Target, the archaeal F(420)H(2) dehydrogenase subunit C: MTTTEELISQVLKGLPVQVKRDRRIFIPVSRNDLIKTVKVLSSELNVKHLSTITARDIGKEIEILYHFLLSGVVITIRTICPKDDPIIDSIVNIFPGAVLYERELNDLLGVVPKGHPDLRRLVLPDDWVGGYPLRKDWKPPQESEE

Starting design, a 65-residue minibinder: GKKYKYYPVARIVIIDRDGKAHTFEFPVKSVSEEMYERVKKIAEKLAKQYEDGEIVQVVSFLKPR

Predicted starting complex, target first:
Amino acid sequence: MTTTEELISQVLKGLPVQVKRDRRIFIPVSRNDLIKTVKVLSSELNVKHLSTITARDIGKEIEILYHFLLSGVVITIRTICPKDDPIIDSIVNIFPGAVLYERELNDLLGVVPKGHPDLRRLVLPDDWVGGYPLRKDWKPPQESEE
Amino acid sequence: GKKYKYYPVARIVIIDRDGKAHTFEFPVKSVSEEMYERVKKIAEKLAKQYEDGEIVQVVSFLKPR
Repeated sequence: MTTTEELISQVLKGLPVQVKRDRRIFIPVSRNDLIKTVKVLSSELNVKHLSTITARDIGKEIEILYHFLLSGVVITIRTICPKDDPIIDSIVNIFPGAVLYERELNDLLGVVPKGHPDLRRLVLPDDWVGGYPLRKDWKPPQESEE
Repeated sequence: GKKYKYYPVARIVIIDRDGKAHTFEFPVKSVSEEMYERVKKIAEKLAKQYEDGEIVQVVSFLKPR
């Protein structure tokens, strides 16, 4: 564990931190704890860089991973939201670089980032009504269905 | 030029030692569970090409053209 990782671990004391491998920190939190955890990275660790946001359908939930970089250490916050209530707080007010990643979450998975400043389609056509193609249960439109 | 035609794709995202995200998206034969497991094995091979490569996404889905 490097001096940087030691400092990061001290600041993250009290959060559910898992060290996956050297230079990789993993923080699984509920959606209700997402914003406070992101704020710890921003205000306590002074993280500046959001590398990407990735997500996938894991059955009853959507798993969302926020990948940050600090001093050569990748810090990943993991959260989930239910597929039938896919609401998560937007992090754009803390990390503006999230704006397009969060639009993709909405577009492809139907995640609703509450408080997003410009939530509109990114990947799918503006008039798309075909559902969320990255969901496991999605089927391409053939007829009108609910 | 038609309405949407769909093709099955896989997406793999790997973050290297420097925190850079590498995205690989490629056509596959289907979105079946068997194909998903094969894509996971491809992801493992791809991750070995990067110093401390970590697989952070493996998905497959039907993508409109």

The binder meets the target mainly through its three strands and their loops. The site runs from a basic patch on the target (R21, R23, R24), across a sheet surface (T52, T54, H67, V74), to loops rich in proline and tryptophan (W128, P133, W138, P140). All structures and binding effects here are computed, and none is measured in a lab.

## Mutant 1: positions 11 and 18

The binder changes from R to A at position 11 and D to E at position 18. R11 forms a salt bridge with target E104, while D18 only grazes target L69.

Predicted binding is reduced, and the mutant cannot be placed reliably. Alanine cannot form the bridge, a plausible cause, though the paired mutation prevents a firm assignment.

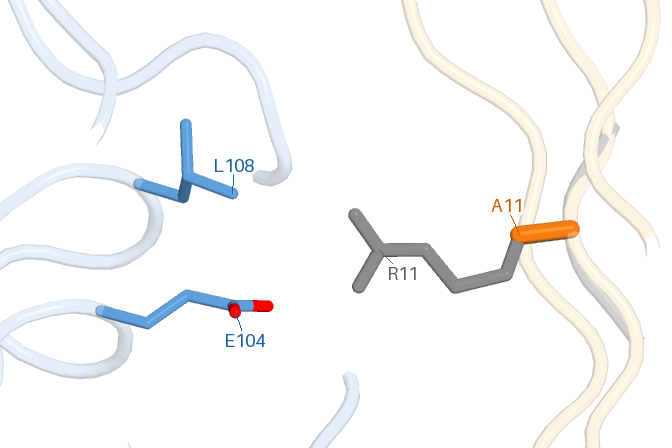
R to A at position 11, overlaid on the earlier pose near target E104 and L108, with the old side chain gray, the new one orange and target residues blue. Here and below, any dashes link polar atoms that lie close in one sampled model; the discussion ignores those that don't recur across predictions.

## Mutant 2: positions 15 and 52

Next come I to L at position 15 and D to N at position 52. I15 rests against target H67 and V74 and makes a backbone hydrogen bond to target R24. D52 makes backbone hydrogen bonds to target R21 and R24.

The pair is expected to hurt, and the pose becomes uncertain. Leucine favors strands less than isoleucine, and asparagine removes a negative charge beside target arginines. Either could matter.

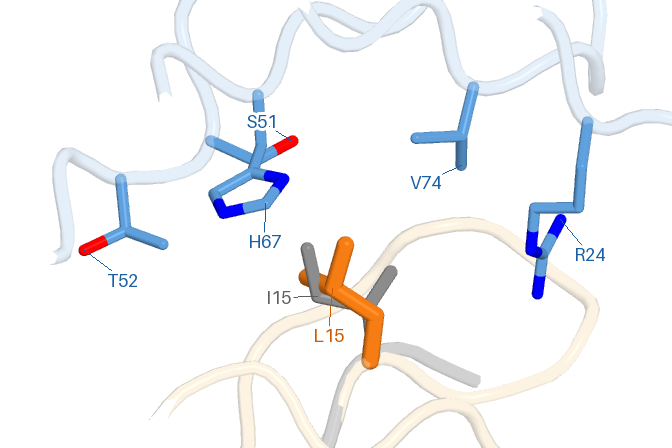
I to L at position 15, with target R24, H67 and V74.

## Mutant 3: positions 6 and 61

This mutant has Y to F at position 6 and F to L at position 61. Y6 lies against target W128, W138, P140 and P141, and F61 against target P133 and L134.

The result is a predicted loss, with no dependable pose. Aromatic rings stack well on prolines, so losing the ring at 61 may be costly, as may losing the hydroxyl at 6.

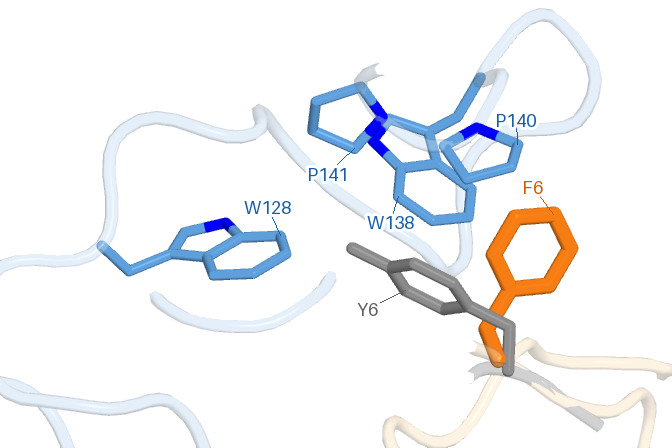
Y to F at position 6, overlaid on the earlier pose near target W128, W138, P140 and P141.

## Mutant 4: positions 61 and 64

Here the mutations are F to Y at position 61 and P to F at position 64. F61 covers target P133 and L134, and P64 touches target L124.

Together they are predicted to weaken binding, leaving the placement unclear. Both add bulk, which these nonpolar patches may not accommodate.

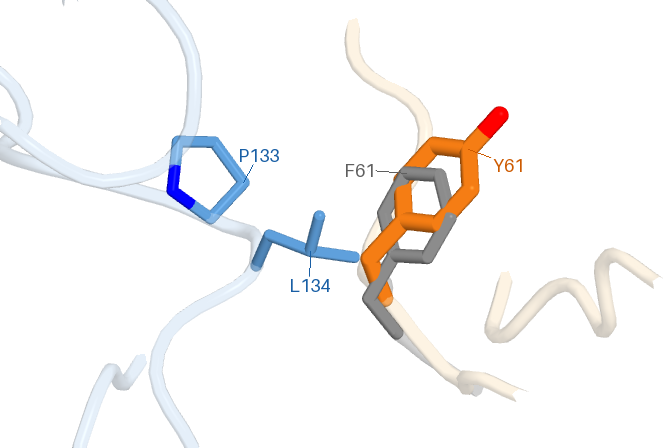
F to Y at position 61, overlaid on the earlier pose near target P133 and L134.

## Mutant 5: positions 11 and 64

The binder takes R to M at position 11 and P to D at position 64. The old residues contact target E104 and L124, respectively.

Predicted binding falls, and no trustworthy pose emerges. Methionine is long but uncharged, while aspartate brings a charge toward a leucine, so both may be mismatched.

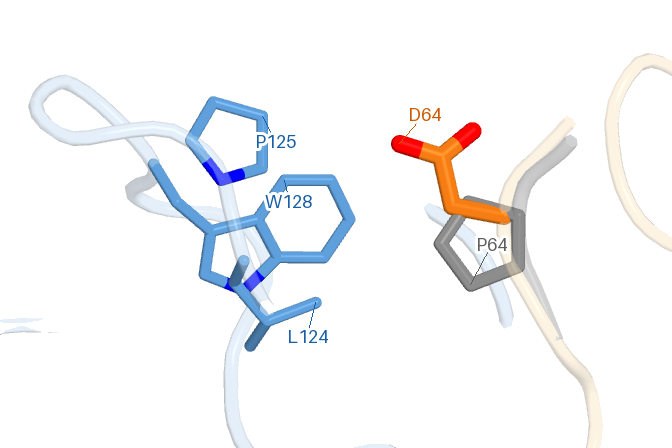
P to D at position 64, overlaid on the earlier pose near target L124, P125 and W128.

## Mutant 6: positions 4 and 17

This one combines Y to V at position 4 with R to Y at position 17. Y4 leans on target W128, and R17 lies along target R23 despite their like charges.

The combination is expected to hurt, with the binder's position unresolved. Any relief of repulsion is apparently not enough, perhaps because valine offers the tryptophan less surface.

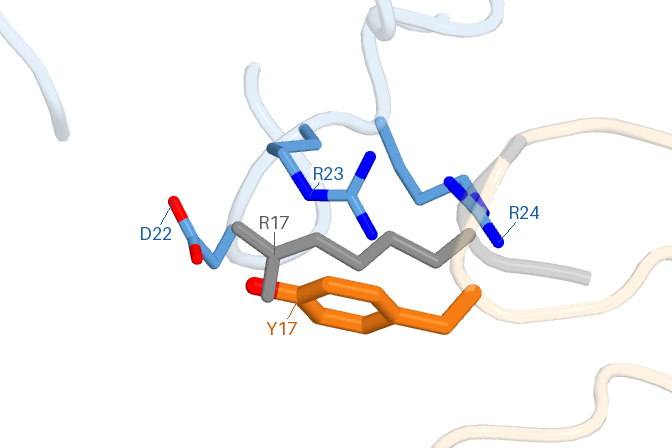
R to Y at position 17, with target D22, R23 and R24.

## Mutant 7: positions 11 and 56

The mutations are R to K at position 11 and V to A at position 56. R11 pairs with target E104. V56 touches target H67 and makes a backbone hydrogen bond to target T54.

This is a predicted loss, again without a reliable pose. Lysine keeps the charge but has less reach, and alanine is a poorer strand former than valine. So many uncertain poses also suggest a marginal starting interface.

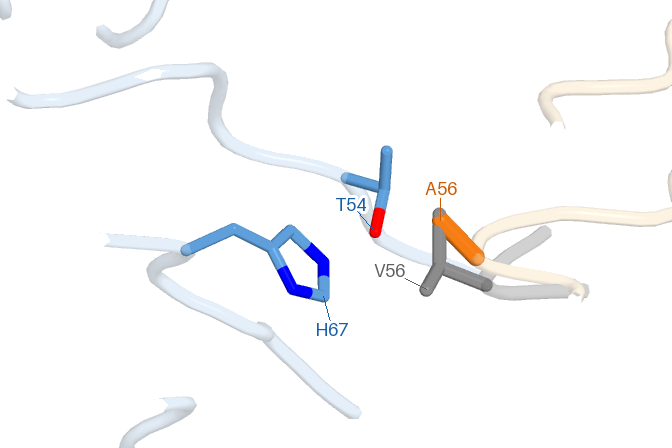
V to A at position 56, overlaid on the earlier pose near target T54 and H67.

## Mutant 8: positions 28 and 38

Now the binder gets V to I at position 28, in a loop, and R to E at position 38, in its helix. Neither old residue steadily touches the target.

The outcome is a large predicted gain, and this becomes the working design.

The new residues also stay off the interface. Elsewhere, binder K3 reaches target E146 and Y4 hydrogen bonds to target D127, while I15 loses its backbone bond to target R24. The contacts do not explain a gain this size, though an effect on the binder's fold or net charge is possible.

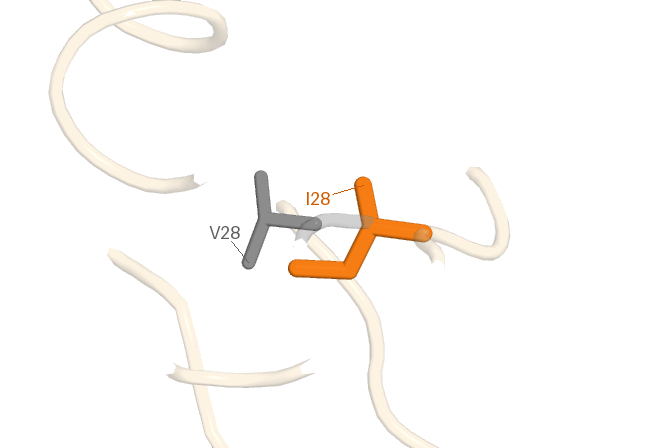
V to I at position 28, with no target residue close enough to draw.

## Mutant 9: positions 4 and 61

The working design receives Y to R at position 4 and F to M at position 61. Y4 contacts target P125, D127 and W128, and F61 contacts target P133 and L134.

Predicted binding is reduced.

R4 keeps those neighbors, forming a salt bridge with D127, and adds a backbone bond to target E143. M61 keeps L134 but trades P133 for target L108, and binder K3 leaves target E146. The new polar contacts may not repay the loss of aromatic packing.

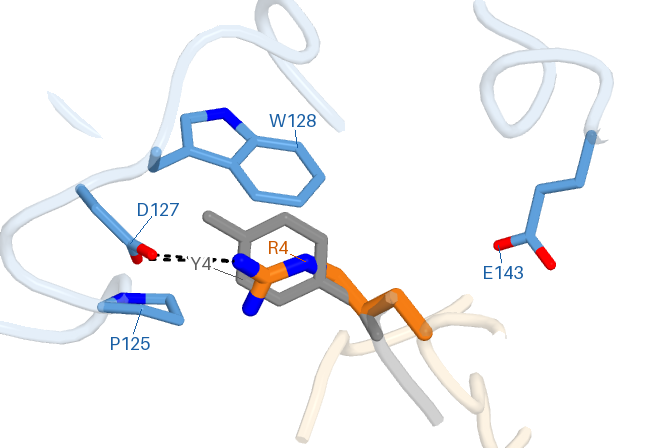
Y to R at position 4, with target P125, D127, W128 and E143.

## Mutant 10: positions 6 and 62

Here it is Y to R at position 6 and L to I at position 62. Y6 sits among target W128, W138, P140 and P141, with L62 sharing W138 and P140.

These are predicted to weaken binding sharply.

R6 keeps P140 and hydrogen bonds to the P141 backbone but loses both tryptophans, while I62 retains only W138. Thinning this hydrophobic cluster is the likely cost.

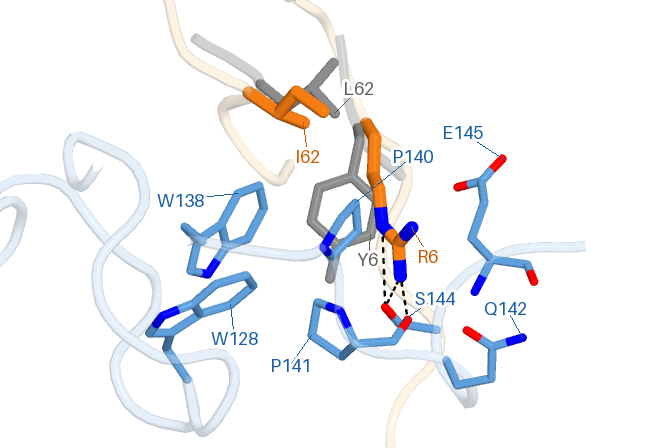
Y to R at position 6 and L to I at position 62, with target W128, W138, P140 and P141.

## Mutant 11: positions 17 and 62

This mutant carries R to V at position 17 and L to R at position 62. R17 lies against target R23 and makes a backbone bond to it. L62 touches target W138 and P140.

A large predicted loss follows, and the pose is no longer dependable. A charge in the hydrophobic cluster is a likely problem, although shortening residue 17 may contribute.

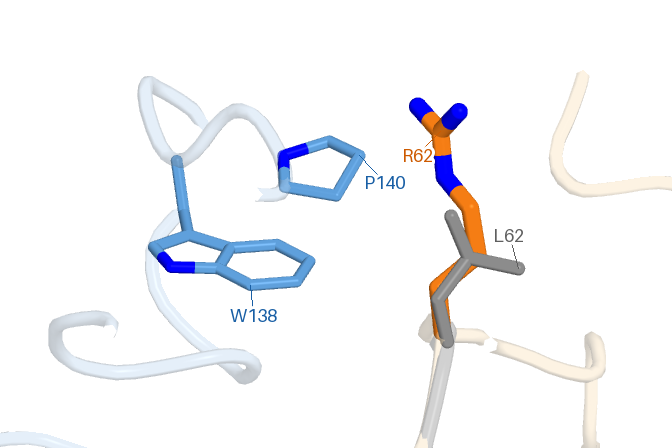
L to R at position 62, with target W138 and P140.

## Mutant 12: positions 54 and 63

The changes are E to Q at position 54 and K to R at position 63. Binder E54 forms a salt bridge with target R24, and K63 just brushes target V123.

Predicted binding is essentially unchanged, so the working design stays.

Q54 rests against R24 and hydrogen bonds to it, apparently standing in for the bridge. R63 has no steady partner, and binder K3 loses target E146.

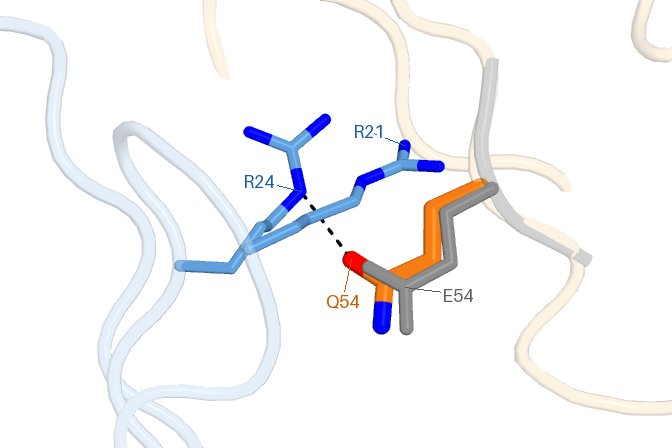
E to Q at position 54, with target R21 and R24.

## Mutant 13: positions 21 and 63

Next are A to M at position 21 and K to E at position 63. Binder A21 sits on target T52, and K63 is at the edge of target V123.

The pair is expected to hurt.

Both contacts persist, binder I15 regains its backbone bond to target R24, and D18 forms a salt bridge with target R23. The contacts leave the loss unexplained, though methionine may be too large here.

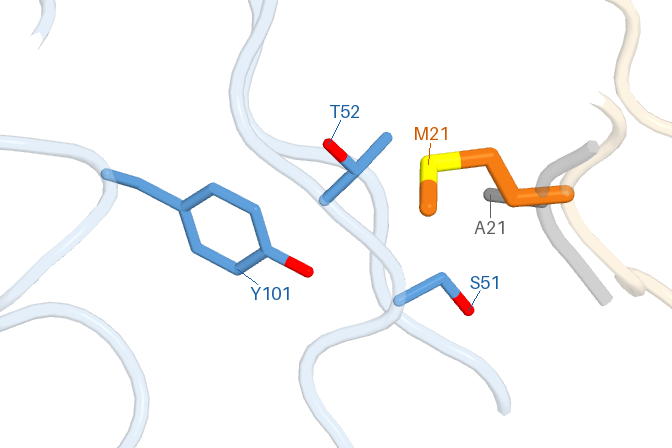
A to M at position 21, with target S51, T52 and Y101.

## Mutant 14: positions 4 and 54

The binder takes Y to H at position 4 and E to Y at position 54. Y4 covers target P125 and W128 and hydrogen bonds to target D127. E54 pairs with target R24.

The result is a predicted loss.

H4 keeps the packing but not the hydrogen bond. Y54 replaces the salt bridge with contacts on target R24 and V74 and bonds to the target backbone at D22 and R23. Binder D16 loses its bond to R24, R17 its packing against R23, and K3 its contact with target E146. The bulky ring may disturb the basic patch.

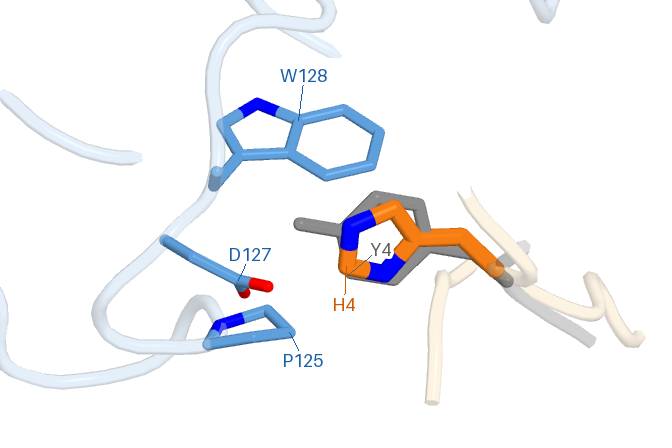
Y to H at position 4, with target P125, D127 and W128.

## Mutant 15: positions 6 and 56

This pairs Y to F at position 6 with V to Y at position 56. Y6 occupies the target's tryptophan and proline cluster, while V56 contacts target T54 and H67.

Predicted binding drops.

F6 keeps the same neighbors, and Y56 keeps H67 but loses the backbone bond to T54. Binder E54 and I15 gain contacts at the basic patch, while K3, Y4 and D52 lose their links to target E146, D127 and R21, respectively. The larger residue at 56 may displace the strand.

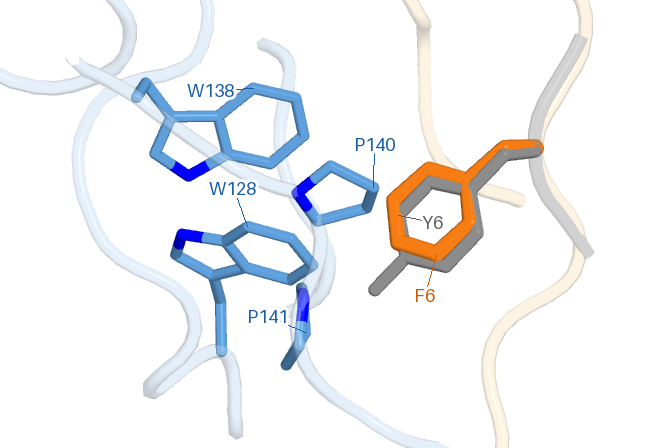
Y to F at position 6, with target W128, W138, P140 and P141.

## Mutant 16: positions 62 and 64

The mutations are L to N at position 62 and P to E at position 64. L62 lies on target W138 and P140, and P64 on target L124 and W128.

Predicted binding is greatly reduced, with no reliable placement. Polar side chains are costly to bury, which probably makes these poor partners for this nonpolar surface.

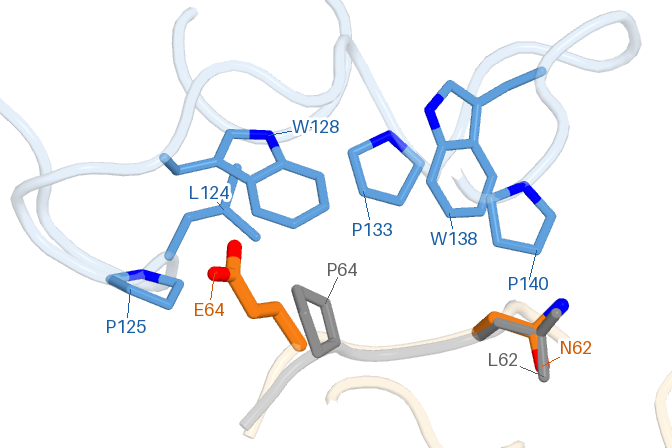
L to N at position 62 and P to E at position 64, overlaid on the earlier pose near target L124, W128, W138 and P140.

## Mutant 17: positions 53 and 59

This mutant has G to P at position 53 and V to A at position 59. G53, in a loop, now only grazes target R21, and V59 rests on target L134.

The pair is predicted to strengthen binding and becomes the working design.

P53 makes a backbone hydrogen bond to R21, and binder D52 gains a salt bridge with the same arginine. A59 keeps only a faint contact with L134. Proline may stiffen the loop in a useful shape, but neither mutation is tested alone.

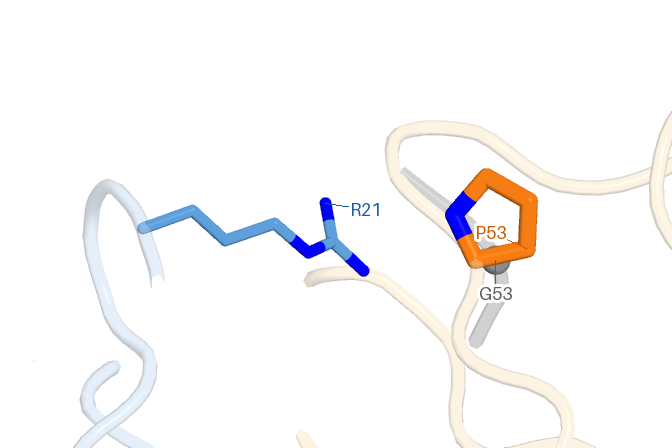
G to P at position 53, with target R21.

## Mutant 18: positions 13 and 21

Here the binder gets V to H at position 13 and A to S at position 21. The old residues sit on target T54 and T52, respectively.

This is expected to hurt substantially.

Both contacts remain, and binder V56 now rests on T54, but I15 loses target V74. Polar groups may be buried without partners, although the contacts hardly account for so large a loss.

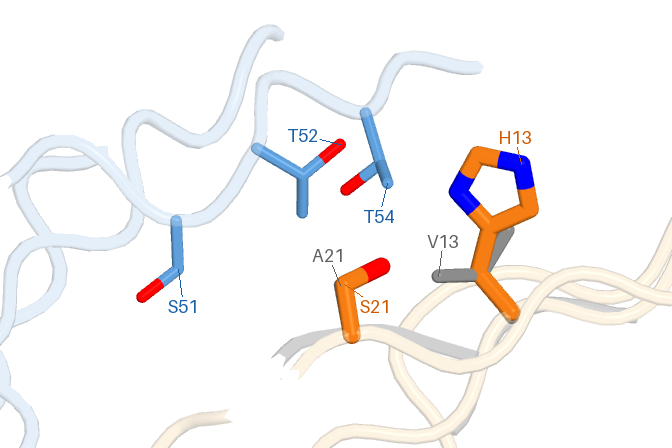
V to H at position 13 and A to S at position 21, with target S51, T52 and T54.

## Mutant 19: positions 6 and 18

The changes are Y to F at position 6 and D to V at position 18. Y6 contacts target W128, W138, P140 and P141, while D18 skims target R23 and L69.

The outcome is a predicted loss, so the working design stays.

F6 keeps its neighbors and adds target E143, V18 skims only L69, and binder Y4 loses its bond to target D127. Every mutant with F6 loses ground, hinting that the hydroxyl matters, but each carries another mutation.

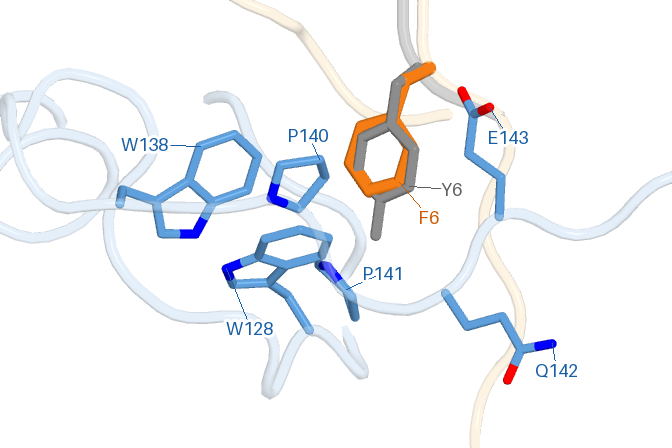
Y to F at position 6, with target W128, W138, P140, P141 and E143.

## The best design and what the target wants

Mutant 17 is the best overall: GKKYKYYPVARIVIIDRDGKAHTFEFPIKSVSEEMYEEVKKIAEKLAKQYEDPEIVQVASFLKPR

It carries V to I at position 28, R to E at position 38, G to P at position 53 and V to A at position 59. Its modelled interface is confident, and predicted binding is much improved over the start.

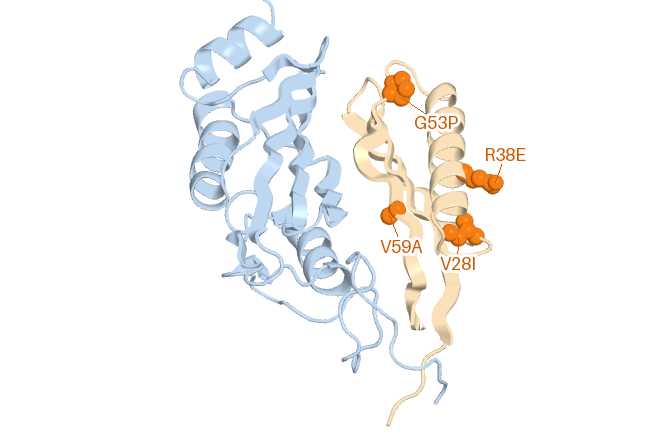
The final complex, with the target pale blue, the binder pale orange and side chains that differ from the start as orange spheres.

Because the mutations come in pairs, preferences at single positions remain inferences. The predictions favor aromatic and nonpolar binder residues against the target's tryptophan and proline loops: Y4, Y6, F61, L62 and P64. Every mutant that alters L62 suffers a large predicted loss.

On the target's sheet, they favor compact nonpolar side chains at binder positions 13, 15, 21 and 56, with R11 reaching target E104. Facing target R21 and R24, they favor binder D52, P53, and either E or Q at 54. Binder positions 28 and 38 also deserve attention, despite lying off the interface.

The predictions argue against polar or charged replacements at binder positions 6, 62 and 64, against polar ones at 13 and 21, and against bulky rings at 54 and 56. Extra polar contacts seem a poor trade for well-fitted hydrophobic packing.